The surface covered by this minibinder ran along an exposed strand of a Xanthomonadales thioesterase, across a neighboring helix and onto nearby loops. Structures and binding outcomes alike were computed, and none was measured.

The target, possibly one domain of a longer protein: MPVRWRDLDAFNHVNNSKYLSYLEEARLHWMLTVPGMGMDDHVAPVVAAAQLNYRRPITWPSEVVIELFVERLGNTSLTVGHRIVDAKDPQALYCDGHVIMVWIDRESGAAAPLPRPVRDACRAQ

The starting binder, 85 residues long: SDYSGVILFPGEGGVSRDTLRRVLERYRGTPIYLMLDDDRFVPLTEETFRRYFAAYGPDLAEAFRAALAAMSPEERELIERYFVR

A model of the two together, with the target as the first chain:
């Protein structure tokens, strides 16, 4: 039986879900490269908002690159932009968007200033 | 550089020589990471390049050294200290 258009849609839908997981994993790993980004006893980051724009379907498996960059550096928040492009053709944009992270005081639940090492790492870019 | 970092996800056959060359040239001066499998997030350093890509030949090794040399000393230190396993 030839490949049906519904199979491509289902395949593309599954691929989109996998790319959300890829973005979460990539962001987590990138954060772990920054001293103090993850954990201390008093504050922790949480995801406050996320935007994901699916531009083109990806035929799995493809070689892709996730580009990460700081879009906005606030007092208590960090907006990390992302783009997913084809590894061989960076003009082929599959996905873009951002994640807004807010640092929360563990005890009070209130927004807290970014830890200094996190701020310094974002400024070095 | 315009990027905090870039993560290369290889295809089924791993990272092709042509793809790695293109990534090294396009993202010169940016930290490059490889998502080799679900458990292995590996920065591309002199050690990991030697470990995984030495067989790709001297032209690619030259491209890697040029890309690494374009990184700031702070970025090079970060990658070497926090991702070596």

At the outset, the binder's first strand paired with the target's through backbone hydrogen bonds to Val64, Ile66 and Leu68. Each round was compared with the parent, the best design up to that point.

## Round 1: Position 33

Tyr33Phe was a large predicted setback. In the binder's second strand, Tyr33 had packed against target Thr33, whereas phenylalanine kept no steady contact and the binder shifted. The missing hydroxyl may have helped position the ring, although it had shown no hydrogen bond to the target.

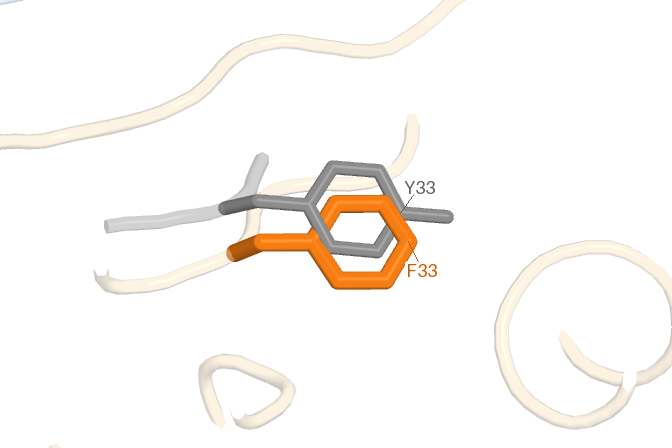
Tyr33Phe, with the old binder laid onto the new pose and no target residue near enough to draw; in close-ups, old side chains are gray, new ones orange and target residues blue. Throughout, dashed lines are the polar contacts of just the one model drawn; the text goes by what most predictions agree on, which may be fewer bonds.

## Round 2: Position 75

Glu75Arg left predicted binding about the same. Glutamate, in the binder's fourth helix, had no steady partner, while the longer arginine reached target Ala124 and Gln125. Touching the end of the target chain apparently added little, and the parent stayed.

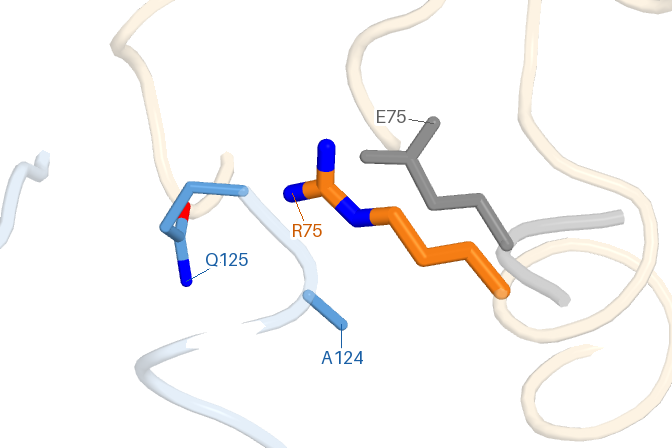
Glu75Arg beside target Ala124 and Gln125.

## Round 3: Position 22

Grafting Arg22Pro onto the parent greatly loosened its modelled grip. Arg22 had lain against target Lys88, and without it no reliable pose emerged. Proline cannot donate a backbone hydrogen bond and may have distorted the binder's first helix.

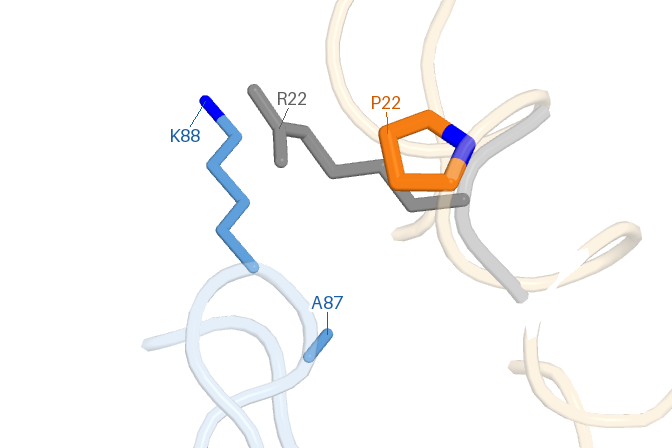
Arg22Pro, laid onto the earlier pose, near target Ala87 and Lys88.

## Round 4: Position 35

With Met35Leu, predicted binding worsened. The second-strand methionine had grazed target Glu25 and His29. Leucine made no steady contact, and binder Tyr33 also lost target Thr33. A shorter, branched side chain perhaps fitted less easily beside the target helix.

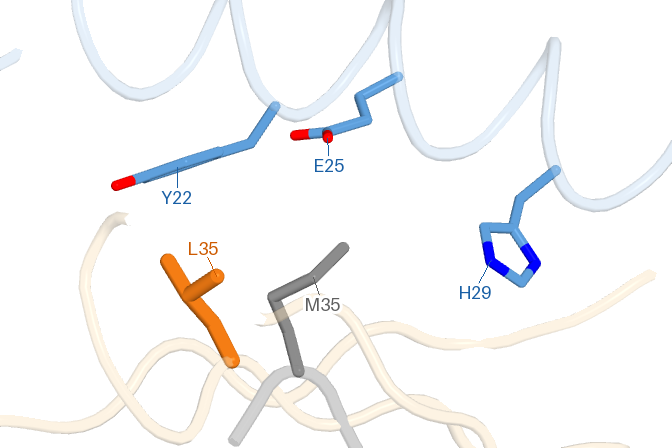
Met35Leu near target Tyr22, Glu25 and His29.

## Round 5: Position 8

In brief, Leu8Ile was predicted to be far worse. Leu8, in the pairing strand, had brushed target Val64, Val65 and Ala87. Isoleucine brushed only Val64, and the pose moved. Such faint contacts hardly explain the loss, though branching nearer the backbone may have disturbed the binder's own packing.

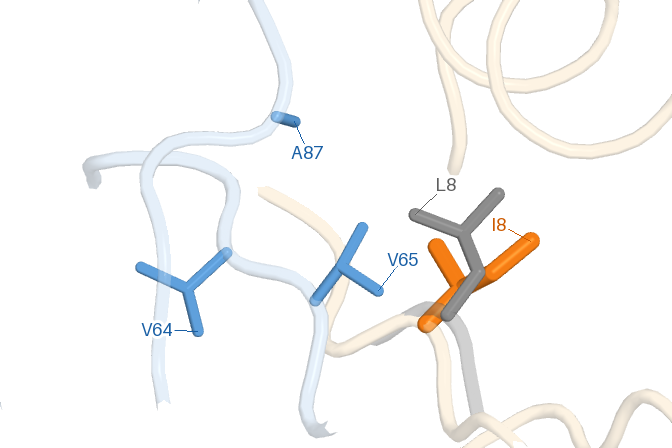
Leu8Ile near target Val64, Val65 and Ala87.

## Round 6: Positions 22 and 83

Arg22Trp with Phe83Asn amounted to a major computed setback, leaving no dependable pose. Binder Arg22 had rested on target Lys88, while the loop residue Phe83 had no steady target contact. Either the bulky tryptophan or the loss of a hydrophobic ring could have been responsible.

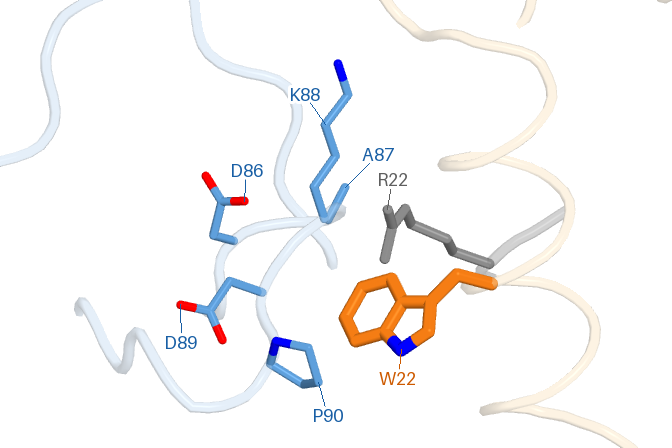
Arg22Trp, laid onto the earlier pose, by the target stretch from Asp86 to Pro90.

## Round 7: Position 7

Ile7Leu was expected to make the binder bind far worse. Ile7 had packed against target Ala26, Ile66 and Leu68 while pairing its backbone with Ile66, but the variant could not be placed with confidence. The two side chains are isomers, so isoleucine's shape and preference for strands probably mattered.

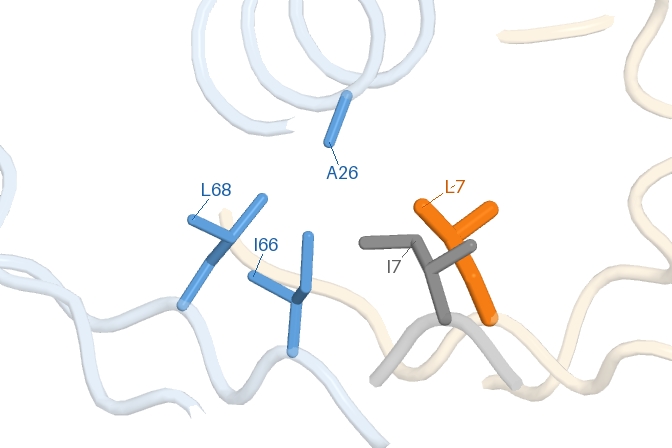
Ile7Leu, laid onto the earlier pose, among target Ala26, Ile66 and Leu68.

## Round 8: Positions 41 and 83

Adding Phe41His and Phe83Met loosened the predicted grip. Phe41, in the binder's third strand, had leaned on target His29. The more polar histidine held no steady contact, and the binder sat differently. Position 83 had no steady partner before or after, but its share of the loss was not separated.

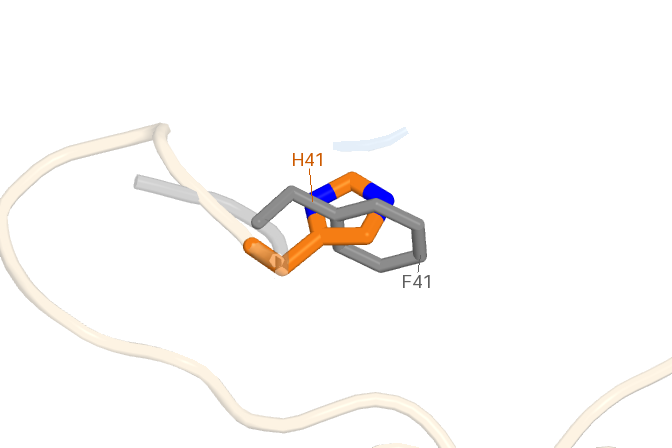
Phe41His, with the old binder laid onto the new pose and no target residue within drawing range.

## Round 9: Position 12

The computed verdict on Glu12Met was a sharp worsening. This binder loop residue had packed on target Pro61, whereas methionine met Val46 in a different pose. An exposed hydrophobic chain may have favored another, poorer arrangement.

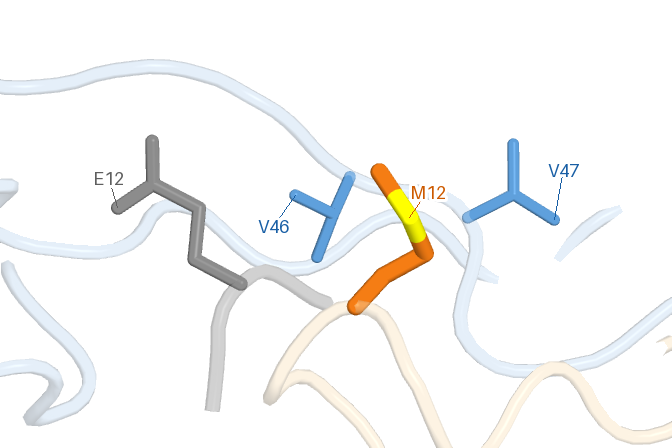
Glu12Met, with the old binder laid onto the new pose, near target Val46 and Val47.

## Round 10: Position 27

Tyr27Lys came out much worse in the prediction, with no trustworthy pose. From the binder's first helix, Tyr27 had covered target Val65 and Glu67 and hydrogen-bonded to the latter. Lysine offered a complementary charge, but presumably could not replace the ring's broad packing surface.

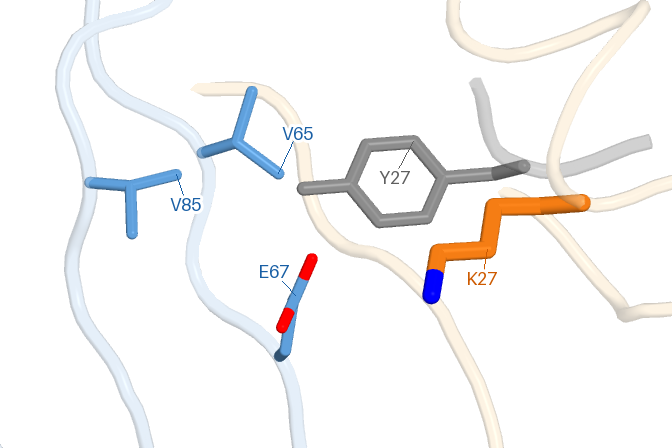
Tyr27Lys near target Val65, Glu67 and Val85.

## Round 11: Position 19

Thr19Asp proved a severe setback in the modelling, and the binder found no convincing placement. Thr19, also in the first helix, had packed against and hydrogen-bonded to target Glu63. Aspartate replaced a hydrogen-bond donor with a negative charge that the glutamate would likely repel.

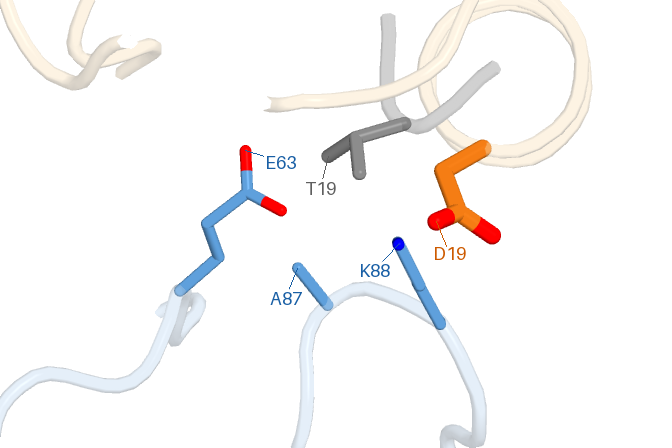
Thr19Asp, laid onto the earlier pose, near target Glu63, Ala87 and Lys88.

## Round 12: Position 4

Ser4Leu made the binder bind better in the prediction and became the new parent. Serine, in the pairing strand, had touched target Trp30 and hydrogen-bonded to Gln125. Leucine gave up that bond, kept the backbone bond to Leu68, and packed against target Trp30, Leu68, Phe69, Val70, Val80 and Gln125. It appeared to fill a largely hydrophobic patch that serine was too small to cover.

Elsewhere, binder Met35 gained target Tyr22, and binder Phe41 gained Glu25 and Ala26. Binder Ile7 lost its packing on Leu68, and binder Tyr33 lost Thr33.

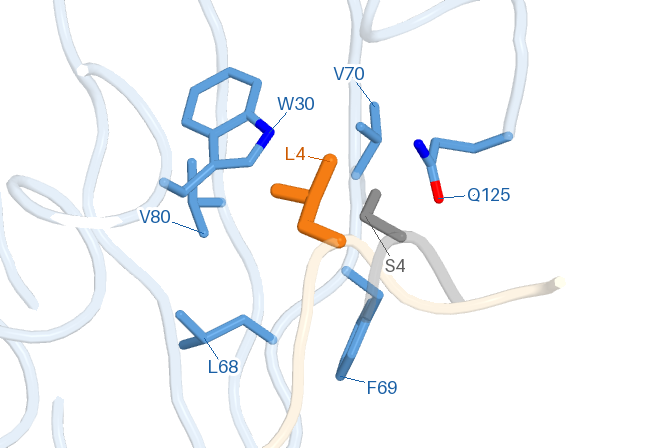
Ser4Leu among target Trp30, Leu68, Phe69, Val70, Val80 and Gln125.

## Round 13: Positions 11 and 38

Grafting on Gly11Tyr and Asp38Glu badly weakened the modelled hold, leaving the pose uncertain. Both sat in binder loops, where Gly11 had skimmed target Pro61, Ser62 and Glu63, and Asp38 had formed a salt bridge with Lys18. Tyrosine may have crowded its loop, or the longer glutamate may have misplaced its charge.

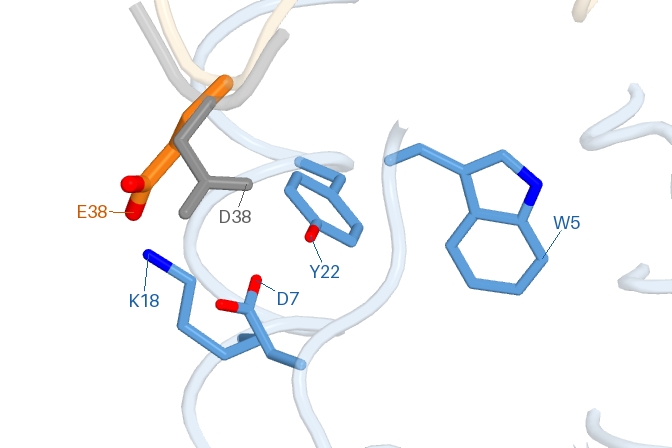
Asp38Glu, laid onto the earlier pose, near target Trp5, Asp7, Lys18 and Tyr22.

## Round 14: Position 36

With Leu36His, predicted binding held steady, and the parent was retained. Both side chains, in the binder's second strand, only grazed target Arg4, which may explain why a more polar residue was tolerated.

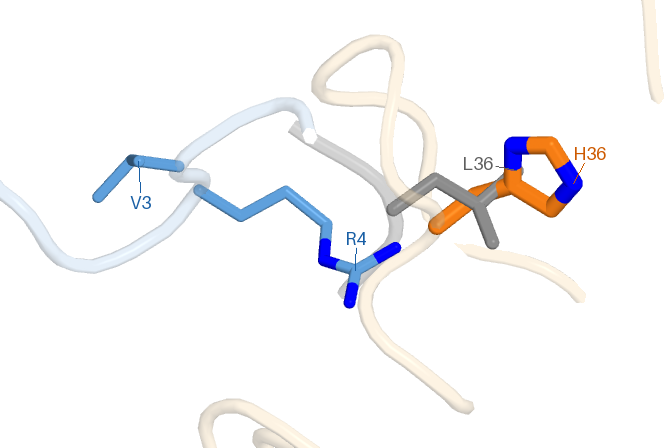
Leu36His near target Val3 and Arg4.

## Round 15: Positions 5 and 75

In a word, the prediction for Gly5Met with Glu75Arg was better, and both swaps were carried forward. Gly5 had offered only a backbone bond to target Leu68. Methionine kept it and added nonpolar packing against Ala26, Trp30 and Leu68. Binder position 75 went from no steady contact to a light touch on target Gln125.

Glu75Arg alone had been neutral in round 2, which hinted that methionine supplied the gain. That test used an earlier parent, however, and Gly5Met was never tried alone.

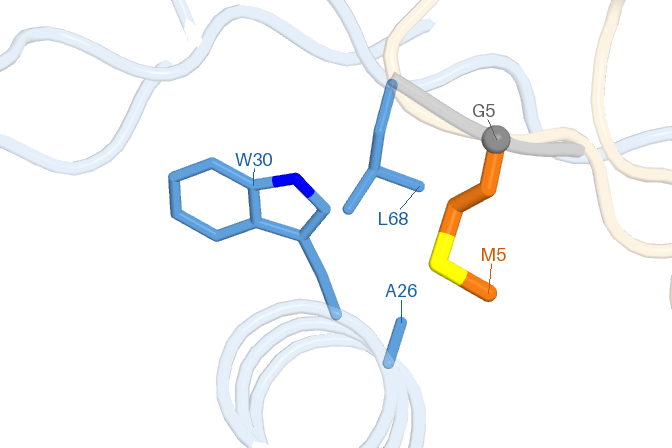
Gly5Met beside target Ala26, Trp30 and Leu68.

## Round 16: Positions 22 and 26

Arg22Tyr with Arg26Phe was a heavy predicted setback. In the binder's first helix, Arg22 had packed on target Lys88, while Arg26 had packed on Pro90 and hydrogen-bonded to the backbone of Ala87. Neither ring kept a steady contact, and the pose changed. This target loop seemed to suit long, flexible, polar side chains, though the swaps were not separated.

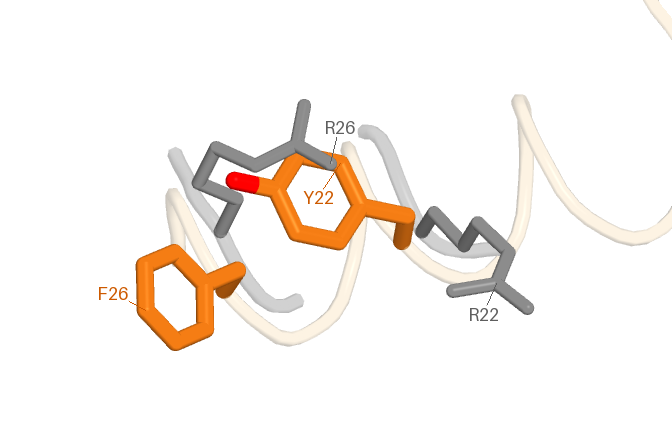
Arg22Tyr and Arg26Phe, with the old binder laid onto the new pose and no target residue close enough to show.

## Round 17: Position 16

Ser16Lys made no real difference to expected binding and was not kept. The binder loop's backbone hydrogen bond to target Glu63 gave way to a glancing contact. Binder Met5 also lost Ala26, and binder Asp39 lost its salt bridge with Lys18. The contacts do not explain why these losses cost so little.

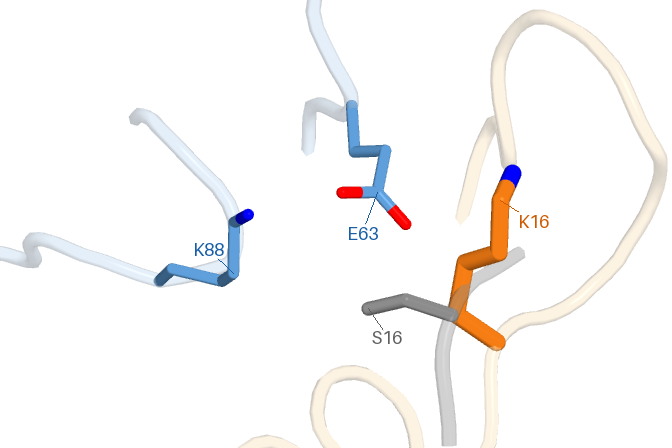
Ser16Lys near target Glu63 and Lys88.

## Round 18: Position 12

Placing Glu12Pro on the parent left its predicted grip essentially unchanged, so the parent stood. Glutamate had by then been packing on target Trp60, and proline touched both Trp60 and Pro61. The charge thus seemed dispensable, and compact proline may have suited this binder loop better than methionine had in an earlier parent.

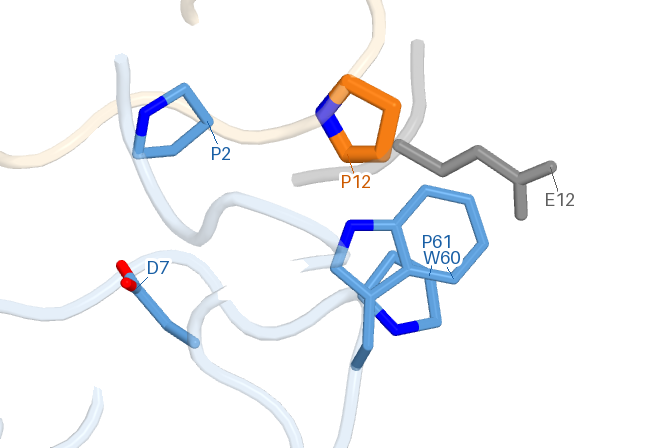
Glu12Pro near target Pro2, Asp7, Trp60 and Pro61.

## What the predictions favored

The best design came from round 15 and carried Ser4Leu, Gly5Met and Glu75Arg. Its predicted binding was far better than the starting binder's, with a confidently modelled interface.

The final binder: SDYLMVILFPGEGGVSRDTLRRVLERYRGTPIYLMLDDDRFVPLTEETFRRYFAAYGPDLAEAFRAALAAMSPERRELIERYFVR

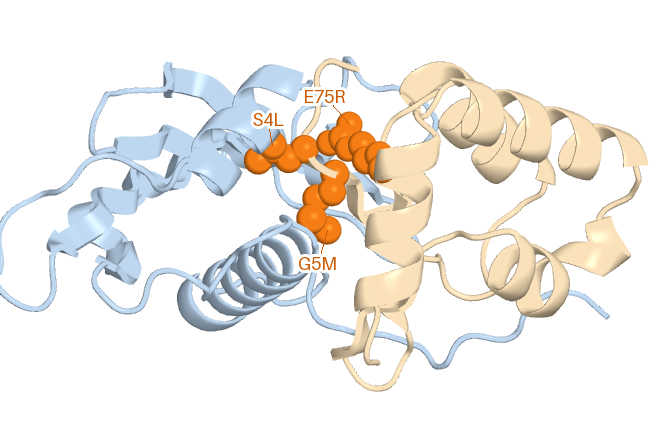
The whole final complex, with the target pale blue, the binder pale orange and side chains changed from the start as orange spheres.

The predictions favored a binder strand paired with target Val64, Ile66 and Leu68. Along it, they favored hydrophobic bulk near target Trp30, supplied by Leu4 and probably Met5, together with the particular shapes of Ile7 and Leu8. Binder Phe9 packed against target Tyr22, Val64 and Ile66 but was never varied.

In the binder's first helix, the preferred residues were a small hydrogen-bond donor at 19 facing target Glu63, tyrosine at 27 over target Val65 and Glu67, and arginines at 22 and, less certainly, 26 against the target loop from Ala87 to Pro90. Nearer the target helix, the models favored keeping binder Tyr33, Met35 and probably Phe41. Binder positions 16, 36 and 75 tolerated the swaps tried, and 12 accepted proline but not methionine.

The predictions argued against an acid facing target Glu63, proline in the binder's first helix, and aromatic replacements for its interface arginines. They also warned against assuming that a similar side chain would be a safe substitute in the binder's strands.